# Fitting a nanobody to a Paracoccus N-acetyltransferase

A surface that mixes acidic and hydrophobic side chains poses a chemical problem: covering the hydrophobic groups is favorable, but stripping water from neighboring carboxylates is costly. The site considered here, on an N-acetyltransferase from Paracoccus, is such a surface.

Target sequence: MPDYHFRPVDRDDLPMLAEWLRDPLVAEWWPVPDHQLTLVTEDLDRAVMRQFIALHGEKPVGYAQCYPAHHWPAPHFHDLPPDTIAIDVFGAPEGRGHGGAWLRALGDLLLRETSLLVIDPSPDNRRAIRAYEKAGFTGDTVRLDSEGQSVRIMTRLR

Starting nanobody: QLQLVESGGGLVQAGGSMRLSCAASGTIENKRMGWHRQAPGKQRELVARILADYINYDDSVKGRFTISRDNTKNTVYLQMNSLKVEDTAVYYCAASEFRRGGGSSGEVYWGQGTQVTVSS

In silico complex, binder last:
């Protein structure tokens, strides 16, 4: 039985998430911490964006958000199945090195609901790519997103 | 749905200046705003973008163009100086719910564009 579990984000989590977003290792890839916190906060009222705190025992170790991959225009996802779920994540400082393990556990839960998961890091985010590979994601295709930024398409099948 | 309306385009002589405005129908404070342009027969290309204090320019316009924003008026500006014939294009305003690196979530809104023509 995995020692990881997940609960919905609530407003009481926002001070903790603000702290995690200011960690330089997170801010490098989730730039402008105040902007990112504003979006995380607004998404609490947006049902299409499901938001989770990853827990190791009782200890918060990460944040995940997921949404239907085709909900927003996403040319880089155009050929993925209609039920694909897209995931974005960042970790707590104290959860460093464990991102692959809890993302694998989250993926196991989400794959009960869908046939395919996708995550689309920057090709330059080697730490994240390694963690996603440990979580069972594969793929090395690079595409341009709707704003012309390069992203690596990594998928995981049920 | 956020709507964007560009204004300020027109005809200008090379070496001249022009200021474009982009009025948004709602708040732009939490959005990445940008200007793109499309010359005849060319792909749309980034000119400048701004998120909070972060500003990026295409190399072809650095030192000549300045992007700015007024969050109280929900308006973004592009000050274009030392204009060249190759700056001739339709200029588009864009607003993005820019989420984190690799961002695939959120809306991107486009204006209808304003023509800028630089004559020799």

All structures and outcomes below are computed predictions, untested by experiment. Numbering runs sequentially along each chain, without an antibody scheme. Target residues are labeled as such, and all others belong to the binder.

The starting nanobody touches the site with all three binding loops: CDR1 (including positions 30 and 32), CDR2 (around 49–54) and CDR3 (around 96–108). It is the running best until a variant outranks it.

1. Asn30→Lys + Arg100→Ala replaces an asparagine hydrogen-bonded to target His35 and Glu42, and an arginine that lies against target Trp30 and pairs with target Asp88. Swap these in and the nanobody is predicted to bind much like the running best, which stays. Lys30 forms a salt bridge with target Glu42, perhaps offsetting the one that Ala100 gives up.

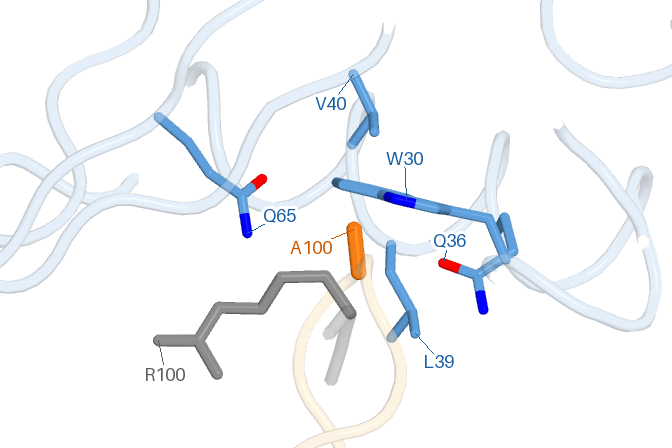
Arg100→Ala near target Trp30 and Gln65, with the old binder overlaid on the new pose (old side chain gray, new orange, target residues blue). Throughout, dashed lines are the polar contacts of just the one model drawn; a bond that most other predictions lack is treated as absent in the text.

2. Glu97→Gln + Gly103→Met alters a glutamate paired with target Arg46 and a glycine grazing target Asp145. The pair seems to diminish predicted affinity. No reliable binding pose emerges, so lost charge pairing and crowding of CDR3 are only possible explanations.

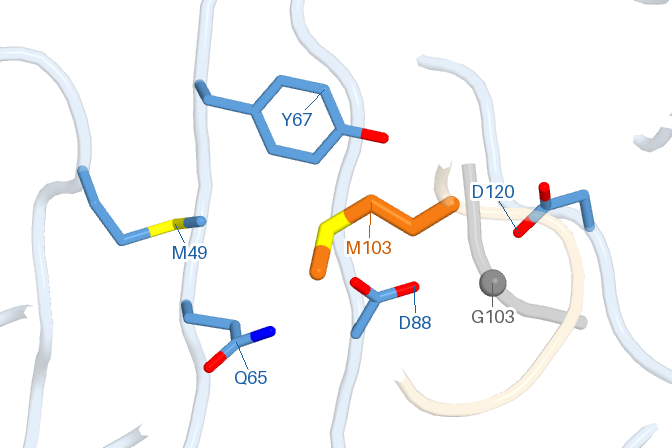
Gly103→Met, with target Met49, Tyr67 and Asp88.

3. Leu51→His + Ser104→Asn + Glu107→Phe spans two loops. Leu51 rests on target Val32 and His35, Ser104 skims the region around target Trp72, and Glu107 hydrogen-bonds to that tryptophan. Benchmarked against the running best, the variant ranks far lower for predicted binding. Its placement is uncertain, and no single replacement can be blamed.

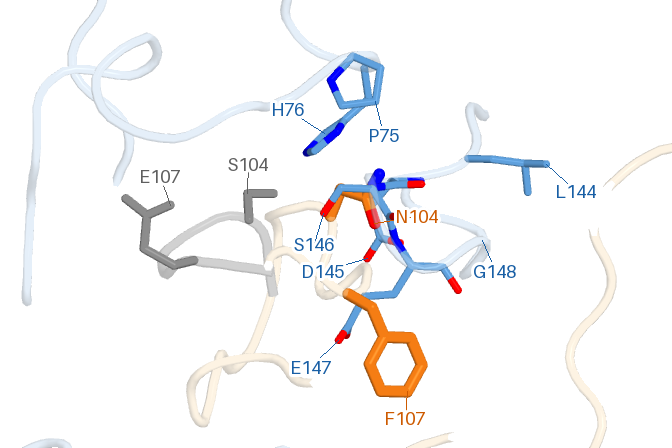
Ser104→Asn + Glu107→Phe overlaid on the earlier pose, with target His76, Asp145 and Glu147.

4. Arg32→Gly + Arg99→Trp + Arg100→Asn exchanges arginines that pair with target Glu147, Asp43 and Asp88, respectively. Swap these in and the nanobody ends up a far weaker predicted binder, with no dependable pose. Removing so much positive charge probably suits an acidic site poorly.

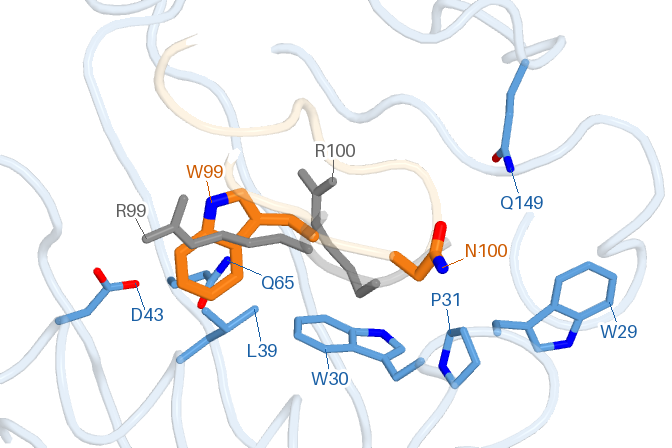
Arg99→Trp + Arg100→Asn, with target Trp30, Leu39 and Asp43.

5. Arg32→Asp + Ser96→Thr + Ser105→Gly changes the arginine and serine that engage target Glu147, along with Ser105, which sits against target Tyr67 and Trp72. The combination seems to diminish modeled affinity sharply. The geometry is unresolved, but Asp32 could plausibly repel target Glu147.

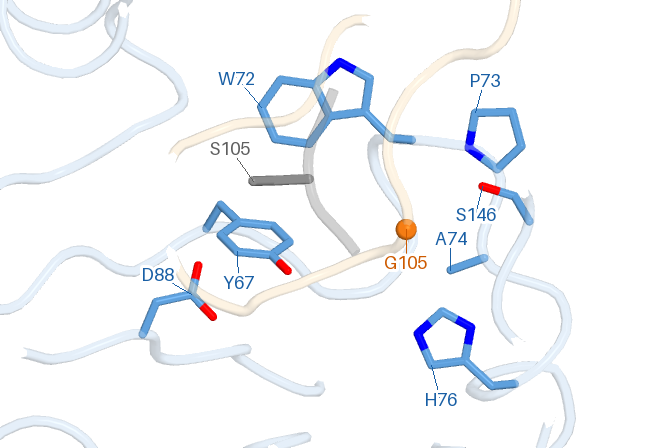
Ser105→Gly overlaid on the earlier pose, with target Tyr67, Trp72 and Asp88.

6. Arg100→Pro + Ser105→Lys replaces the arginine paired with target Asp88 and the serine beside target Tyr67 and Trp72. Benchmarked against the running best, the variant ranks higher for predicted binding, and both replacements carry forward. Lys105 keeps the aromatic contacts and takes over the salt bridge, while Pro100 meets target Trp30 and Gln36. Lysine's hydrocarbon stem and charged tip likely suit rings beside a carboxylate, and proline may stiffen the loop, though their contributions cannot be separated.

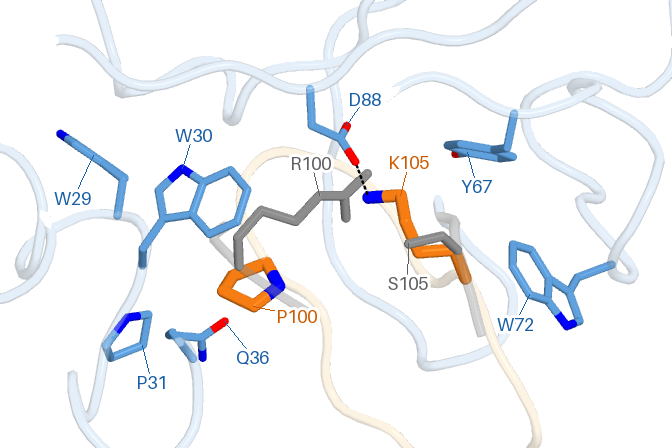
Arg100→Pro + Ser105→Lys, with target Trp30, Gln36, Tyr67, Trp72 and Asp88.

7. Pro100→Ile + Lys105→Tyr revisits the proline on target Trp30 and Gln36 and the lysine paired with target Asp88. Swap these in and the result is a far weaker predicted binder. Ile100 retains only target Trp30, while Tyr105 hydrogen-bonds to target Gln65 and Asp88. A neutral hydroxyl may substitute poorly for a charge here, or the loop may lose a shape that proline supports.

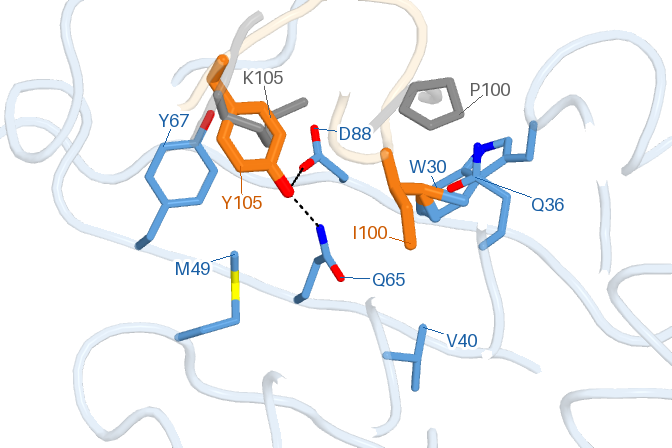
Pro100→Ile + Lys105→Tyr, with target Trp30, Gln65, Tyr67 and Asp88.

8. Gly101→Arg + Ser104→Asp affects a glycine lightly touching target Trp29 and Trp30, and a serine now hydrogen-bonded to target Asp145 and Ser146. Together they seem to diminish predicted affinity greatly. The pose is unreliable, but arginine may not fit, and aspartate may be repelled by target Asp145 and Glu147.

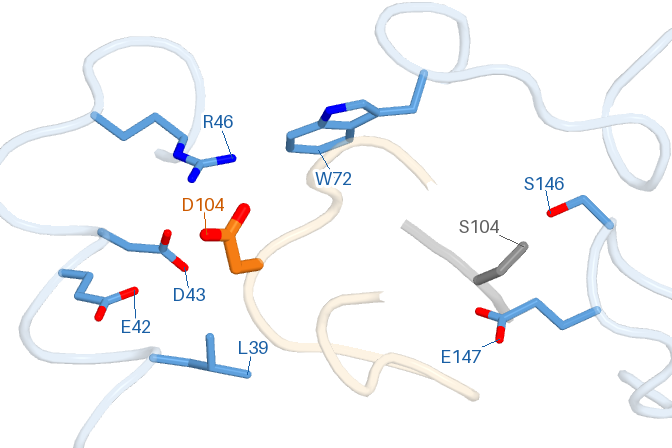
Ser104→Asp overlaid on the earlier pose, with target Trp72, Ser146 and Glu147.

9. Asn30→Leu + Tyr54→Trp replaces an asparagine that now only brushes target His35, Thr38 and Glu42, and a tyrosine lying on target Pro31 and Val32. Benchmarked against the running best, the variant ranks about equally for predicted binding and is not kept. Leu30 meets target Thr38, and Trp54 preserves the tyrosine's contacts, suggesting room for a larger ring.

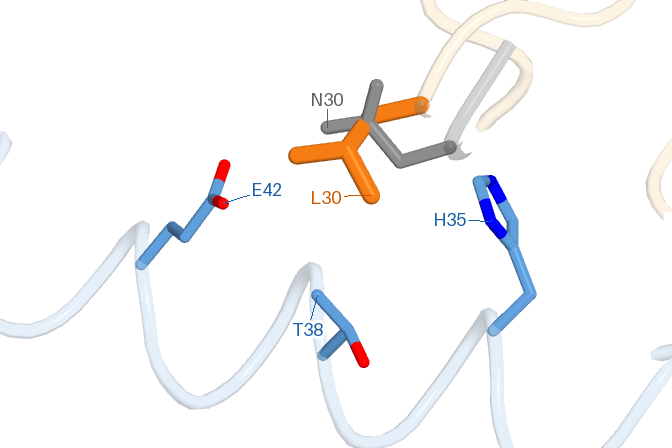
Asn30→Leu, with target His35, Thr38 and Glu42.

10. Phe98→Leu + Gly106→Arg changes a phenylalanine whose ring touches target Pro31 and whose backbone bonds to target His35, plus a glycine just reaching target Trp72. Swap these in and predicted binding ends up far weaker. No convincing complex is found, although a long side chain at 106 could disturb the loop.

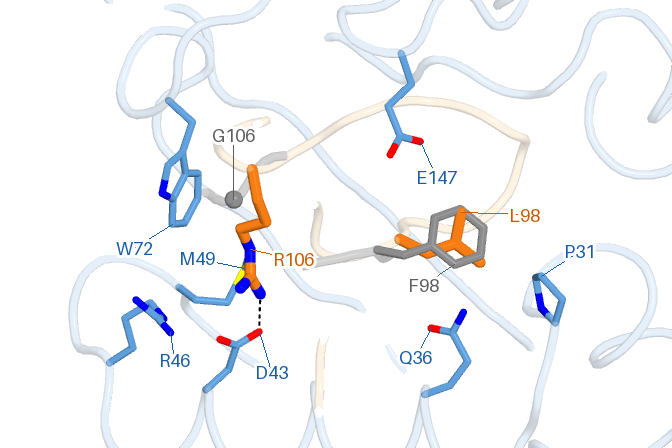
Phe98→Leu + Gly106→Arg, with target Pro31, Arg46 and Trp72.

11. Tyr54→Phe + Gly106→Ala takes a hydroxyl from the ring on target Pro31 and Val32 and adds a methyl near target Trp72. This seems to diminish computed affinity severely, leaving no trustworthy contacts to explain why. Position 106 may need backbone angles that favor glycine, but a role for the hydroxyl cannot be excluded.

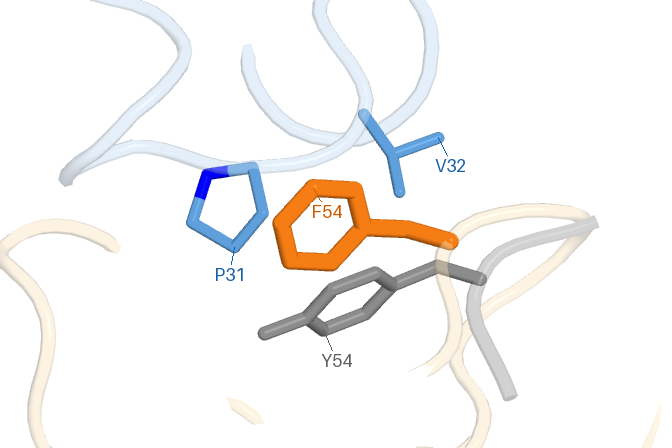
Tyr54→Phe, with target Pro31 and Val32.

12. Asn30→Lys + Phe98→Met replaces the asparagine near target Glu42 and the phenylalanine contacting target Pro31 and His35. Benchmarked against the running best, the variant ranks higher for predicted binding, and both replacements are kept. Lys30 pairs with target Glu42, and Met98 settles against target Leu39. The pose shifts: Arg49 gains a salt bridge to target Glu147, while Glu97 and Arg99 lose theirs to target Arg46 and Asp43. Since variant 1 also has the Lys30 bridge without a net gain, the benefit may depend on the whole rearrangement.

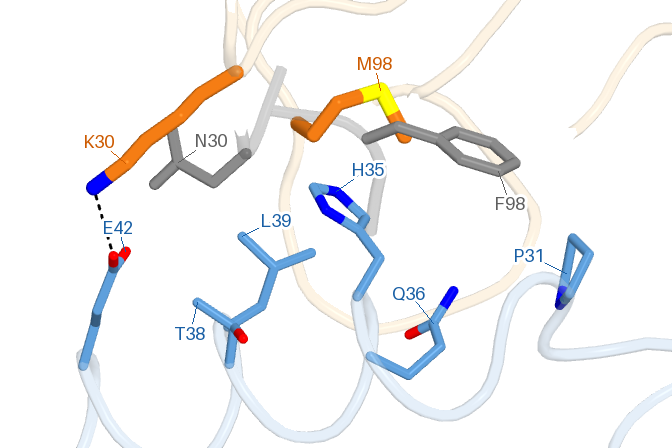
Asn30→Lys + Phe98→Met, with target Pro31, His35, Leu39 and Glu42.

13. Arg99→Thr + Gly102→Phe alters an arginine lying on target Trp72 near the like charge of target Arg46, and a glycine sharing a backbone hydrogen bond with target Trp29. Swap these in and the nanobody is expected to bind about like the running best, so neither is kept. Thr99 still touches target Trp72, and Phe102 fits among target Trp29, Pro121, Gln149 and Val151. Pro100, however, leaves target Trp30, Val40 and Asp43, so gains and losses may cancel.

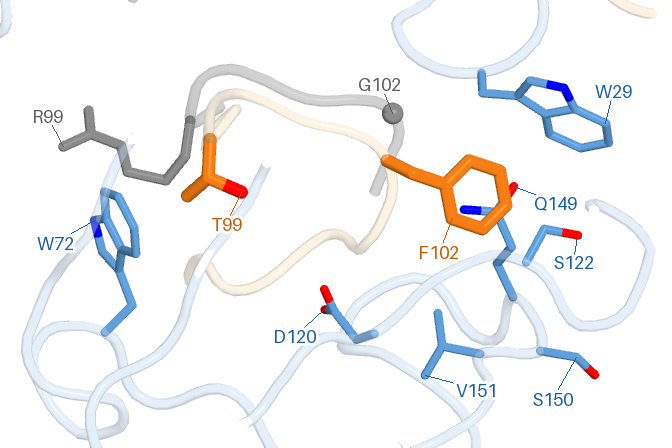
Arg99→Thr + Gly102→Phe, with target Trp29, Trp72, Gln149 and Val151.

14. Ser96→Asp + Gly101→Asp + Gly106→Asp replaces residues hydrogen-bonded to target Glu147, Gln36 and Pro73, respectively. Benchmarked against the running best, the variant ranks far lower for predicted binding and cannot be placed with confidence. Repulsion from the acidic surface is a likely cause, possibly compounded by lost glycine flexibility.

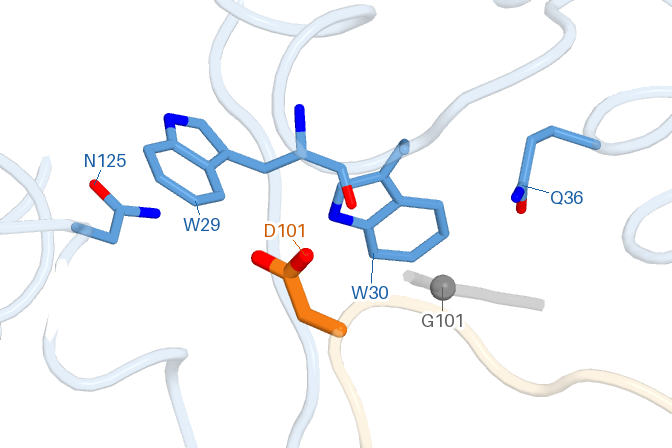
Gly101→Asp overlaid on the earlier pose, with target Trp29, Trp30 and Gln36.

15. Met98→Phe + Ser104→Met + Gly106→Phe changes the methionine on target Leu39, the serine hydrogen-bonded to target Ser146, and the glycine bonded to the backbone of target Pro73. The set seems to diminish predicted affinity greatly, and the pose is undetermined. Earlier designs accommodate Phe98, so suspicion falls more on the bulk added at 104 and 106.

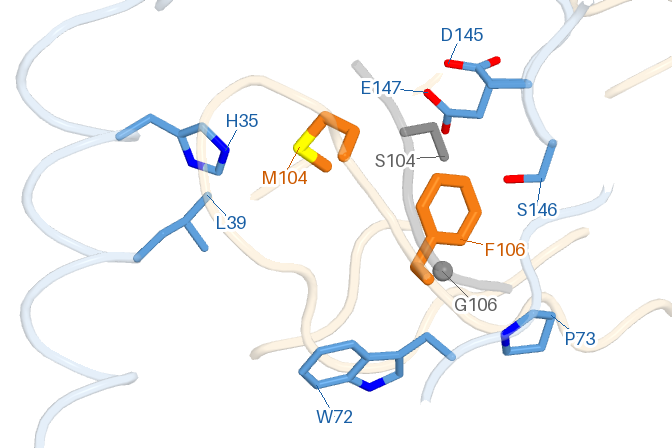
Ser104→Met + Gly106→Phe, with target Trp72, Pro73, Ser146 and Glu147.

16. Ala52→Val + Gly102→Phe + Lys105→Arg replaces an alanine without a consistent contact, the glycine bonded to target Trp29, and the lysine now paired with target Asp88 and Asp120. Swap these in and the nanobody ends up a far stronger predicted binder, becoming the running best. Val52 covers target Val32 and His35, and Phe102 leans on target Gln149. Arg105 pairs with target Asp43 and lies against target Trp72, despite the nearby positive charge of target Arg46, while Arg99 takes over target Asp88 and Asp120. Added packing and redistributed salt bridges probably contribute, but no replacement earns the credit alone.

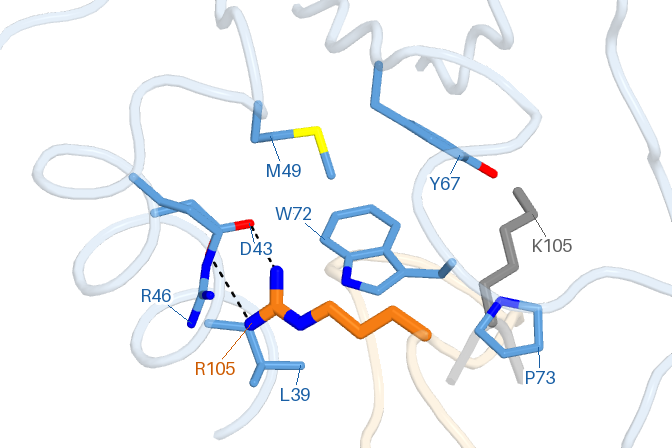
Lys105→Arg, with target Asp43, Arg46 and Trp72.

Variant 16 is the best design overall, with predicted binding far above that of the start. It carries Asn30→Lys + Ala52→Val + Phe98→Met + Arg100→Pro + Gly102→Phe + Ser105→Arg.

Final nanobody: QLQLVESGGGLVQAGGSMRLSCAASGTIEKKRMGWHRQAPGKQRELVARILVDYINYDDSVKGRFTISRDNTKNTVYLQMNSLKVEDTAVYYCAASEMRPGFGSRGEVYWGQGTQVTVSS

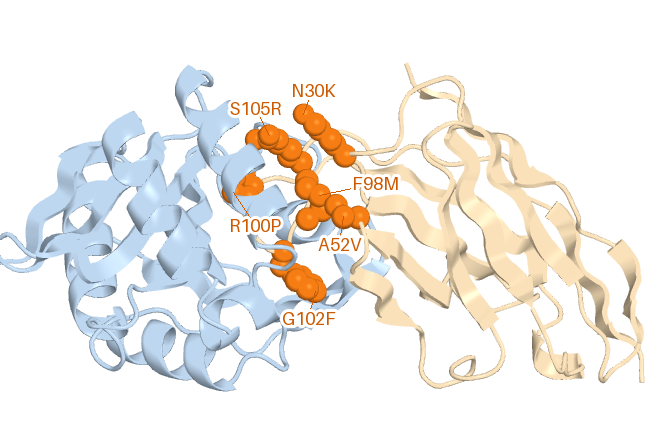
The whole final complex, with the target pale blue, the binder pale orange, and side chains that differ from the start as orange spheres.

For this target, the predictions favor long, positive side chains facing the carboxylates: Lys30 at target Glu42, Arg32 at target Glu147, Arg99 at target Asp88 and Asp120, and Arg105 at target Asp43. Successive best designs supply target Asp88 with a cation from position 100, then 105, then 99, which suggests that the pairing matters more than its source.

Between the charges, they favor nonpolar packing. Leu51, Val52 and the ring of Tyr54 cover target Pro31, Val32 and His35, compact Pro100 sits among target Trp30, Leu39 and Val40, and Phe102 joins Arg49 at target Gln149. Small hydroxyl side chains at 96 and 104 supply hydrogen bonds to target Glu147 and Ser146.

The predictions disfavor adding acidic residues to CDR3, removing Arg32, and enlarging Gly101, Gly103, Ser104 or Gly106. Each of these cautions rests on variants with several replacements, so it is firmer for the combinations than for any one position.